Engineer: The target is the DUF3861 domain-containing protein from Crenobacter luteus: MQGHQYRITVAPLGADGLPHGEALAFDAPCHDDMLAVAARLKTAALFDDDTTTRLAVGLKLFGEVLIEQRAHPLFAPLAGGAFADFMRGLKTAARTASND

The starting nanobody, numbered sequentially along its chain, is: QVQLVESGGGLVQAGGSLRLSCAASRSDLIIDLMGWYRQAPGKQRELVADILYSGSTDYADSVKGRFTIARDNAKNTAYLQMNSLKPEDTAVYYCNADPLTRLKGPLWGQGTQVTVSS

This is the structural model for those sequences.
């Protein structure tokens, strides 16, 4: 695989909006430039920037696990079902919106 | 990097048959959509047939009943059986594939010439 490596940190926030408690950190591979994917998806303006960022990062993290675990009984059905329909729909909507 | 390897084109007389193949260079991906578009000289590229990972198919009206698309998901390979070929089927046929988790545009093959003589 040629791709990118990212360190993902999940830092809990306190009521004051500042980090509180121990963070979860891990390194994650990605076939794509995750930052560029998020930026490109934002230009389609299907959702606000915060929602789009969470969607882009979440989809790329989940997608790499799905590829790695594609034979596992939990993941195998996703390739031909509602998740595939969602991915196809998202790509179509993003392409259409970008054309103005 | 994923490449699409195409084969099976050529010259055939009207009424004849050809079988095109398109294989992704990597078998570790899940490819949601595979298919063919064609482009004749001076014309726009048009969909011929495509097939989803689930096996669901779609065909251009001009080829229905004559062309059949199928795929082998284990090999990430699609096949287009073209029967009862007509001179108007003459074109460059481009394989197209869209991996499930890819958020960029789809992948395209280099194209395969199909020529149907009268």
């Amino acid at each position: 695989m040629q791709g990118h490596q990212y360190r993902i940190t999940v830092a809990p926030l306190g009521a004051d909006g500042l980090p509180h408690g121990e963070a979860l950190a891990f390194d994650a591979p990605c076939h794509d430039d995750m930052l560029a994917v998020a930026a490109r998806l934002k230009t389609a303006a299907l959702f606000d920037d915060d929602t789009t960022t969470r969607l882009a990062v979440g989809l790329k993290l989940f997608g790499e696990v799905l590829i790695e675990q594609r034979a596992h009984p939990l993941f195998a059905p996703l390739a031909g079902g509602a998740f595939a329909d969602f991915m196809r729909g998202l790509k179509t909507a993003a392409r259409t919106a970008s054309n103005d | 990097q994923v490449q699409l390897v195409e084969s099976g084109g050529g010259l055939v007389q009207a009424g004849g048959s050809l079988r095109l193949s398109c294989a992704a260079s990597r078998s570790d991906l899940i490819i949601d959509l595979m298919g063919w578009y064609r482009q004749a000289p001076g014309k726009q590229r048009e969909l011929v047939a495509d097939i989803l990972y689930s096996g669901s198919t779609d065909y251009a009206d001009s080829v229905k009943g004559r062309f059949t698309i199928a795929r082998d998901n284990a090999k990430n390979t699609a096949y287009l059986q073209m029967n009862s070929l007509k001179p108007e089927d003459t074109a460059v046929y481009y394989c197209n594939a869209d991996p499930l988790t890819r958020l960029k545009g789809p992948l395209w093959g280099q194209g395969t010439q199909v020529t149907v003589s009268s």

Analyst: All structures and effects here are model predictions, untested by experiment.

Engineer: The first step swaps Arg102→Gly and Pro106→Ser in the binder's CDR3. What happens?

Analyst: The variant is expected to be a much weaker binder, so the starting design remains the running best. Arg102 makes a backbone hydrogen bond to target Lys91, and Pro106 grazes target Arg95. After the swaps, no reliable binding arrangement emerges. Adding glycine and removing proline may both loosen the loop.

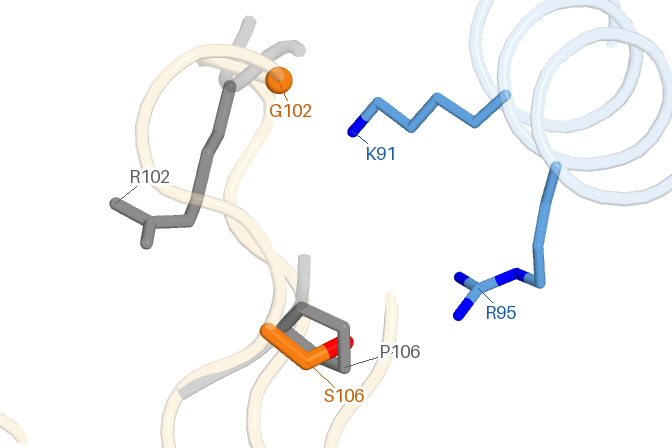
Arg102→Gly and Pro106→Ser are overlaid on the earlier pose near target Lys91 and Arg95, with old side chains gray, new ones orange and target residues blue. In every panel, a dashed line is a polar contact in that particular model; the description keeps to bonds found in a majority of the models.

Engineer: What about Ile30→Met in CDR1 with Ser54→Gly in CDR2?

Analyst: The predicted effect is strongly negative. Ile30 rests against target Arg70 and Ala79, while Ser54 only brushes target Gly80. The variant cannot be placed with confidence. Flexible methionine may fit less snugly than branched isoleucine, though the glycine could also contribute.

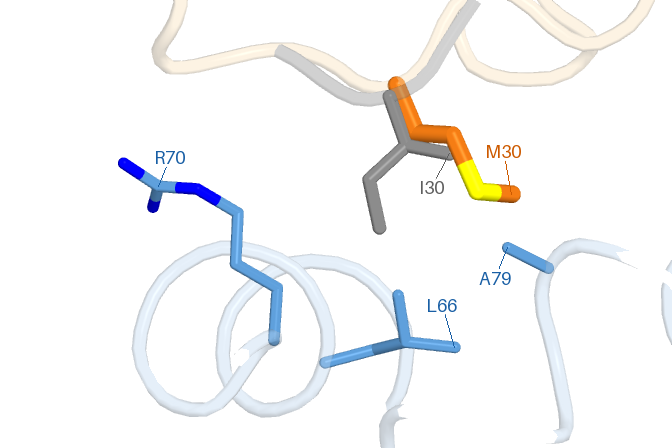
Ile30→Met is overlaid on the earlier pose beside target Leu66, Arg70 and Ala79.

Engineer: And Arg26→Ile with Asp32→Tyr, both in CDR1?

Analyst: That pair is far inferior by the score. Arg26 has no consistent partner, but binder Asp32 forms a salt bridge with target Arg88. Neutral tyrosine cannot preserve that charge pairing, which may be why the variant has no dependable pose.

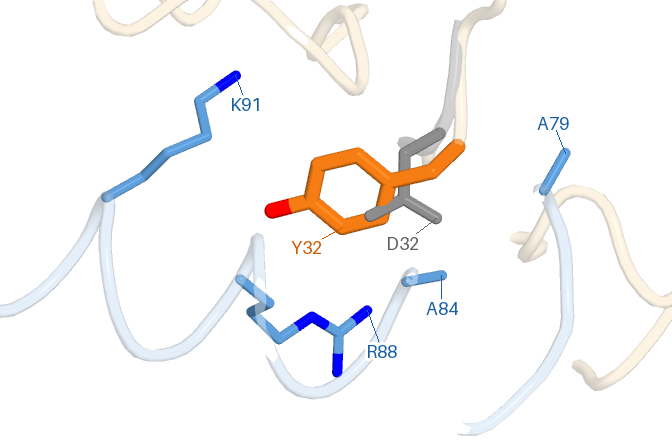
Binder Asp32→Tyr is shown with target Ala79, Ala84, Arg88 and Lys91.

Engineer: How does Leu100→Met in CDR3 fare alone?

Analyst: It is expected to give a much weaker binder. Leu100 nestles among target Leu66, Ala79, Phe83, Ala84 and Met87 and has a backbone hydrogen bond to Lys91. Methionine is also hydrophobic, yet the complex becomes uncertain. Leucine's branched shape may suit this helical patch better, at least in the present sequence.

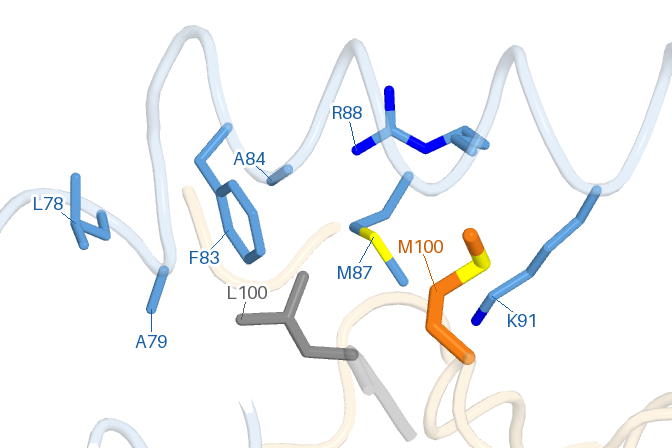
Leu100→Met is overlaid on the earlier pose among target Ala79, Phe83, Ala84 and Met87.

Engineer: Suppose Asp32→Tyr in CDR1 comes with Leu52→Gly in CDR2.

Analyst: The predicted effect is large and negative. Both original residues hold target Arg88, Asp32 by charge and Leu52 by packing. No trustworthy placement remains, plausibly because the swaps remove the negative charge and the nonpolar support together.

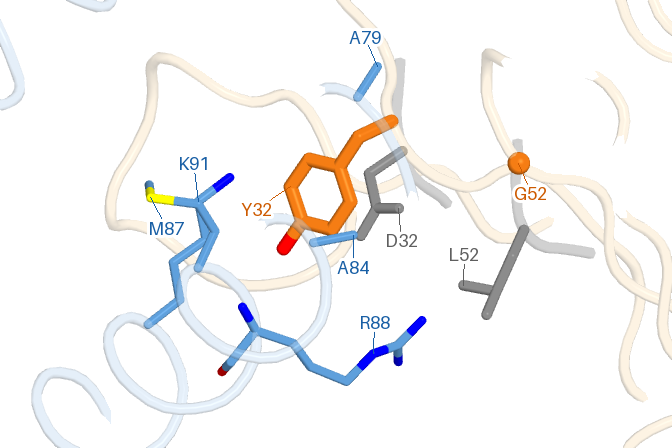
Binder Asp32→Tyr and Leu52→Gly appear with target Ala84, Met87 and Arg88.

Engineer: What does Thr101→Ser do in CDR3?

Analyst: By the score, it is far inferior. Thr101 makes a backbone hydrogen bond to target Lys60 and lies against Gly63. Serine keeps the hydroxyl but lacks the methyl group, and its contacts are unresolved. Glycine leaves a hollow on a helix surface, which that methyl may help fill.

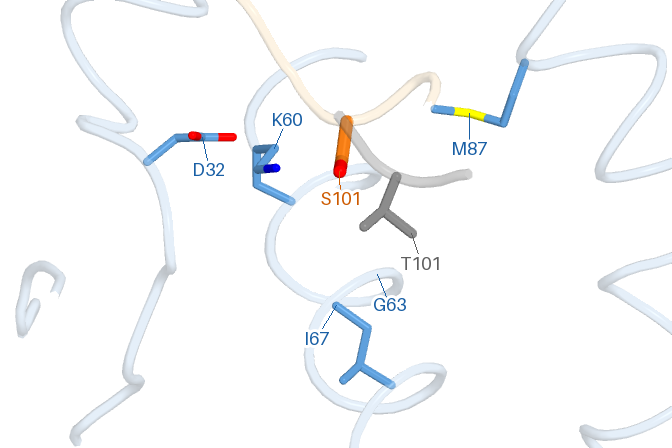
Thr101→Ser is overlaid on the earlier pose near target Lys60, Gly63 and Ile67.

Engineer: Next come Asp28→Trp in CDR1 and Pro99→Asp in CDR3.

Analyst: This design is expected to be a far weaker binder. Asp28 and Pro99 make backbone hydrogen bonds to target Arg70 and Lys91, respectively. Tryptophan's bulk or the loss of proline's rigidity could displace those backbones, but the variant's pose is too uncertain to tell.

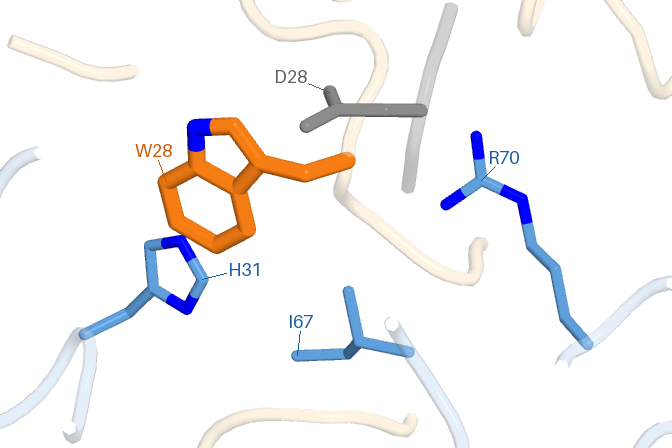
Asp28→Trp is shown beside target His31, Ile67 and Arg70.

Engineer: What about the CDR3 neighbors, Asp98→Trp and Pro99→Gln?

Analyst: Their predicted effect is sharply negative. Asp98 lies against target Lys91 and forms a salt bridge with it, while Pro99 adds its backbone hydrogen bond. The variant finds no convincing position, perhaps because the lysine loses its charge partner just as the loop loses a constraint.

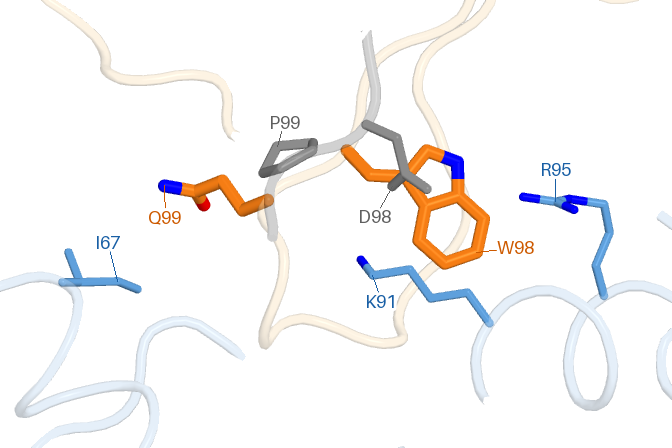
Asp98→Trp and Pro99→Gln appear with target Ile67, Lys91 and Arg95.

Engineer: And Asp32→Arg in CDR1 with Arg102→Leu in CDR3?

Analyst: The result is far inferior by the score. Binder Asp32 pairs with target Arg88, so arginine there would probably be repelled. Whether Leu102 keeps the backbone bond to target Lys91 is unknown, since the complex is not reliably modelled.

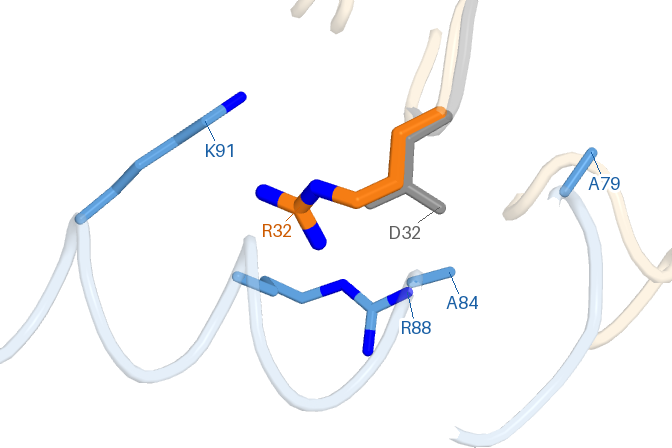
Binder Asp32→Arg is overlaid on the earlier pose near target Arg88 and Lys91.

Engineer: How does Leu52→Ile in CDR2 fare alone?

Analyst: It is expected to give a stronger binder and becomes the running best. Both leucine and isoleucine lean on target Arg88, so the contacts do not explain the gain. Branching closer to the backbone may seat the side chain better against arginine's nonpolar stem.

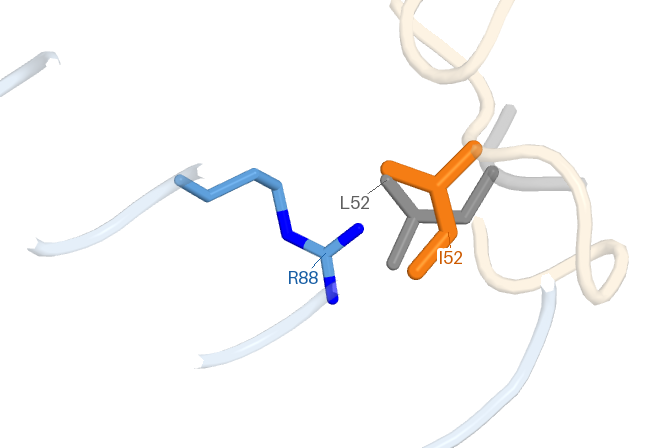
Leu52→Ile is shown beside target Arg88.

Engineer: With Ile52 carried forward, what do Leu29→Pro in CDR1 and Arg102→Lys in CDR3 do?

Analyst: The predicted effect is strongly negative. Leu29 sits against target His31 and Ile67, and Arg102 has its backbone bond to target Lys91. The variant has no clear placement. Proline could distort CDR1, though lysine might also matter despite keeping the charge.

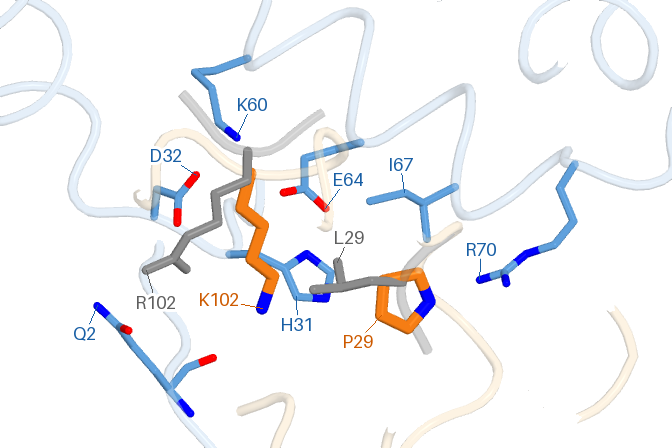
Leu29→Pro and Arg102→Lys are overlaid on the earlier pose near target His31, Asp32, Lys60 and Ile67.

Engineer: What about Ile30→Pro in CDR1 with Pro106→Ser in CDR3?

Analyst: A much weaker binder is expected. In the running best, Ile30 contacts target Leu66 and Arg70, while Pro106 skims target Arg95. Adding proline to one loop and removing it from another may reshape either, and the new contacts cannot be established.

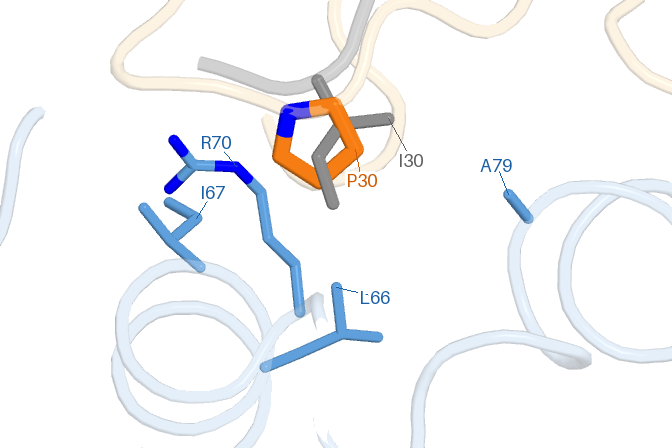
Ile30→Pro appears with target Leu66, Ile67, Arg70 and Ala79.

Engineer: The next step pairs Arg26→Tyr in CDR1 with Thr101→Lys in CDR3.

Analyst: It is far inferior by the score and yields no credible pose. Arg26 has no lasting contact, whereas Thr101 fits against target Gly63 and bonds to Lys60. A long, positive side chain may crowd that spot. Together with the serine result, this suggests a need for threonine's shape, although lysine is not isolated here.

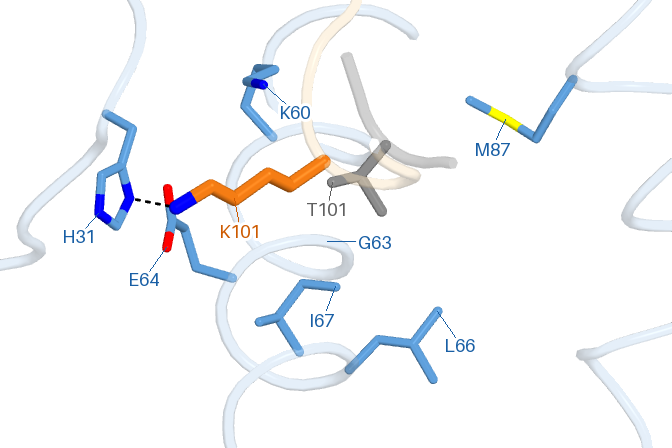
Thr101→Lys is shown among target Lys60, Gly63, Glu64 and Ile67.

Engineer: And Leu29→Val in CDR1 with Arg102→Lys in CDR3?

Analyst: The predicted effect is heavily negative, and the binding geometry is unresolved. Valine may be too short to reach target His31 and Ile67 as leucine does. However, both Leu29 variants also carry Lys102, so losing arginine at the position that bonds to target Lys91 could equally explain them.

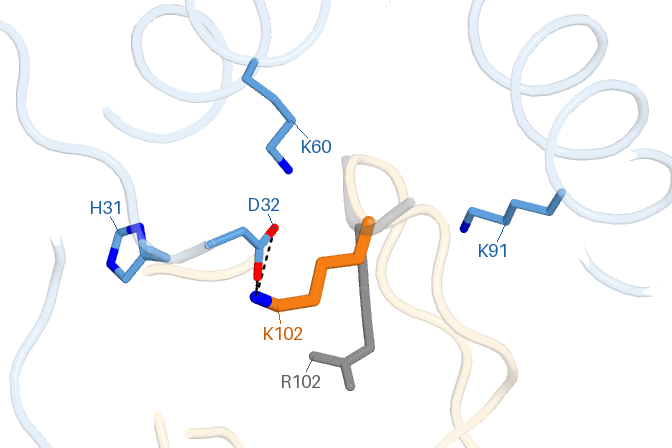
Arg102→Lys appears with target His31, Asp32, Lys60 and Lys91.

Engineer: What happens with Pro99→Tyr and Pro106→His in CDR3?

Analyst: The design is expected to be a much weaker binder. Tyr99 retains the backbone bond to target Lys91, His106 loses the faint touch on target Arg95, and binder Leu103 no longer rests on target Lys60. These modest changes hardly explain so large a drop, but the prolines may help hold the loop in shape.

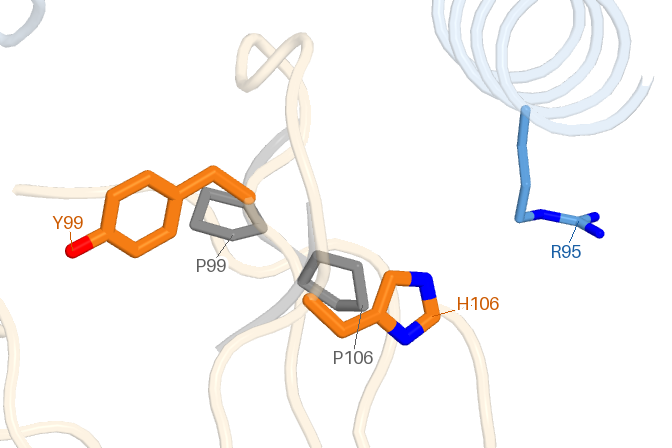
Pro99→Tyr and Pro106→His are shown with target Arg95.

Engineer: What about Asp28→Asn in CDR1 with Lys104→Gly in CDR3?

Analyst: This pair is superior by the score and becomes the running best. Asn28 keeps the backbone bond to target Arg70 but gives up aspartate's hydrogen bond to His31. Position 104 trades packing against target Arg40 for a backbone hydrogen bond to target Asp32, and binder Leu103 gains one too. Binder Ile30 shifts from target Leu66 to Ala79. Removing lysine beside an arginine may relieve repulsion, but neither swap can be credited alone.

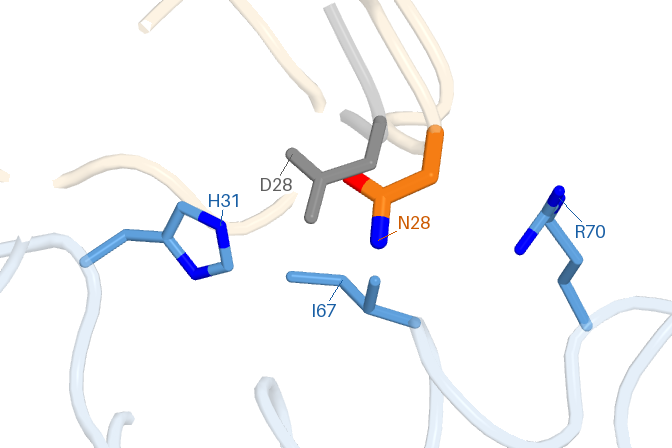
Asp28→Asn appears beside target His31, Ile67 and Arg70.

Engineer: Keeping those, what do Ile52→Pro and Tyr53→Phe do in CDR2?

Analyst: The predicted effect is negative. Pro52 only grazes target Arg88, where isoleucine sits firmly, while Phe53 keeps tyrosine's contact with target Ala79. Elsewhere, binder Leu29 loses target Ile67, binder Ile30 loses target Ala79, and binder Leu103 loses its bond to target Asp32. Poorer support at Arg88 may shift the whole nanobody, though the missing hydroxyl could contribute.

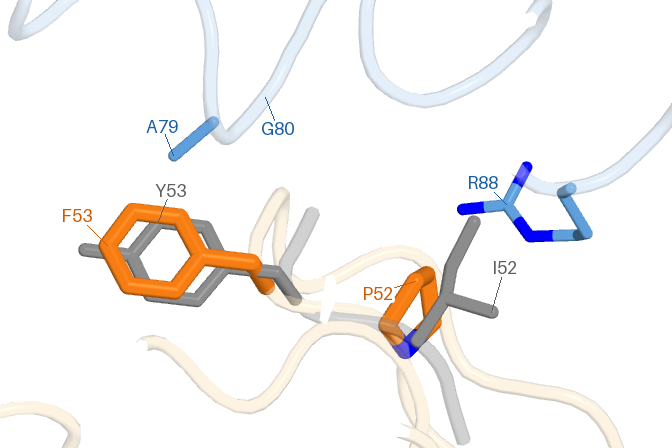
Ile52→Pro and Tyr53→Phe are shown with target Ala79, Gly80 and Arg88.

Engineer: And Leu33→Thr in CDR1 with Gly104→Ser in CDR3?

Analyst: That design is expected to be a stronger binder, and both swaps join the running best. Thr33 lightly touches target Arg88, whereas Leu33 has no regular contact. Ser104 hydrogen-bonds to target Asp32 in place of glycine's backbone bond. A small hydroxyl donor plausibly suits that carboxylate, but the two contributions cannot be separated.

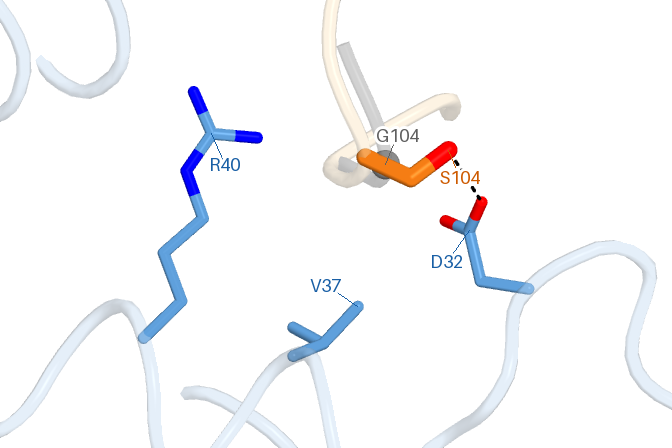
Gly104→Ser appears with target Asp32, Val37 and Arg40.

Engineer: What about Ser56→Ile in CDR2 with Leu100→Met in CDR3?

Analyst: The predicted effect is about neutral, so the running best stays. Neither residue at 56 engages the target consistently. Met100 keeps the backbone bond to target Lys91 and contacts with Leu66, Ala79, Phe83 and Ala84, but loses Met87. The same swap is very costly alone in the starting design, so the accumulated changes may cushion it, or Ile56 may compensate.

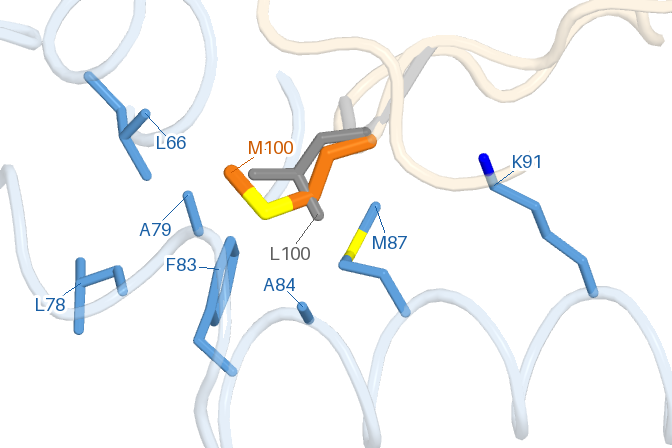
Leu100→Met is shown among target Leu66, Ala79, Phe83, Ala84 and Met87.

Engineer: Which design is best overall?

Analyst: The one carrying Asp28→Asn, Leu33→Thr, Leu52→Ile and Lys104→Ser. It is far superior to the start by the score, with moderate confidence in its predicted interface. Its sequence is: QVQLVESGGGLVQAGGSLRLSCAASRSNLIIDTMGWYRQAPGKQRELVADIIYSGSTDYADSVKGRFTIARDNAKNTAYLQMNSLKPEDTAVYYCNADPLTRLSGPLWGQGTQVTVSS

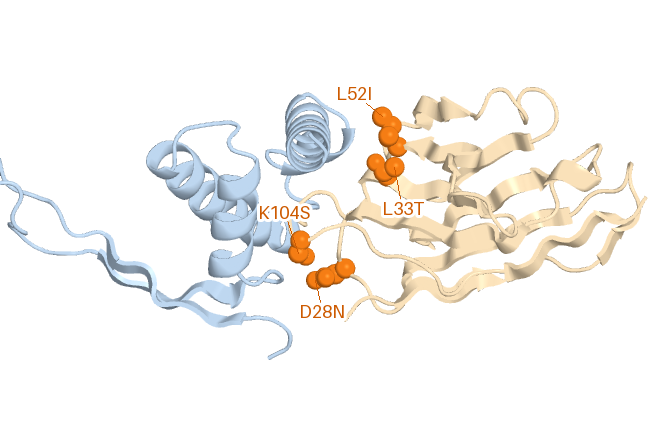
The whole final complex shows the target in pale blue and the binder in pale orange, with side chains that differ from the start as orange spheres.

Engineer: What does this target want from a binder?

Analyst: The predictions favor a CDR3 that lays nonpolar side chains against the target's helices. Leu100 covers the patch around target Phe83, with methionine tolerated only in a later background. Leu103 meets target Val37, Leu59, Lys60, Met87 and Lys91, and Thr101 suits the spot over target Gly63 much better than serine does.

Around that core, they favor acidic partners for the target's positive charges: binder Asp98 for Lys91, and binder Asp32 for Arg88, supported by branched Ile52. Binder Leu29, Ile30 and Tyr53 extend the packing across target His31, Ile67, Arg70 and Ala79. Neutral Asn28 and Thr33 accompany the gains, as does a small residue at 104 able to hydrogen-bond to target Asp32.

They disfavor removing either salt bridge, putting proline at 29, 30 or 52, and replacing Arg102 or the CDR3 prolines. Those warnings all come from paired swaps, so they apply most firmly to the combinations tried.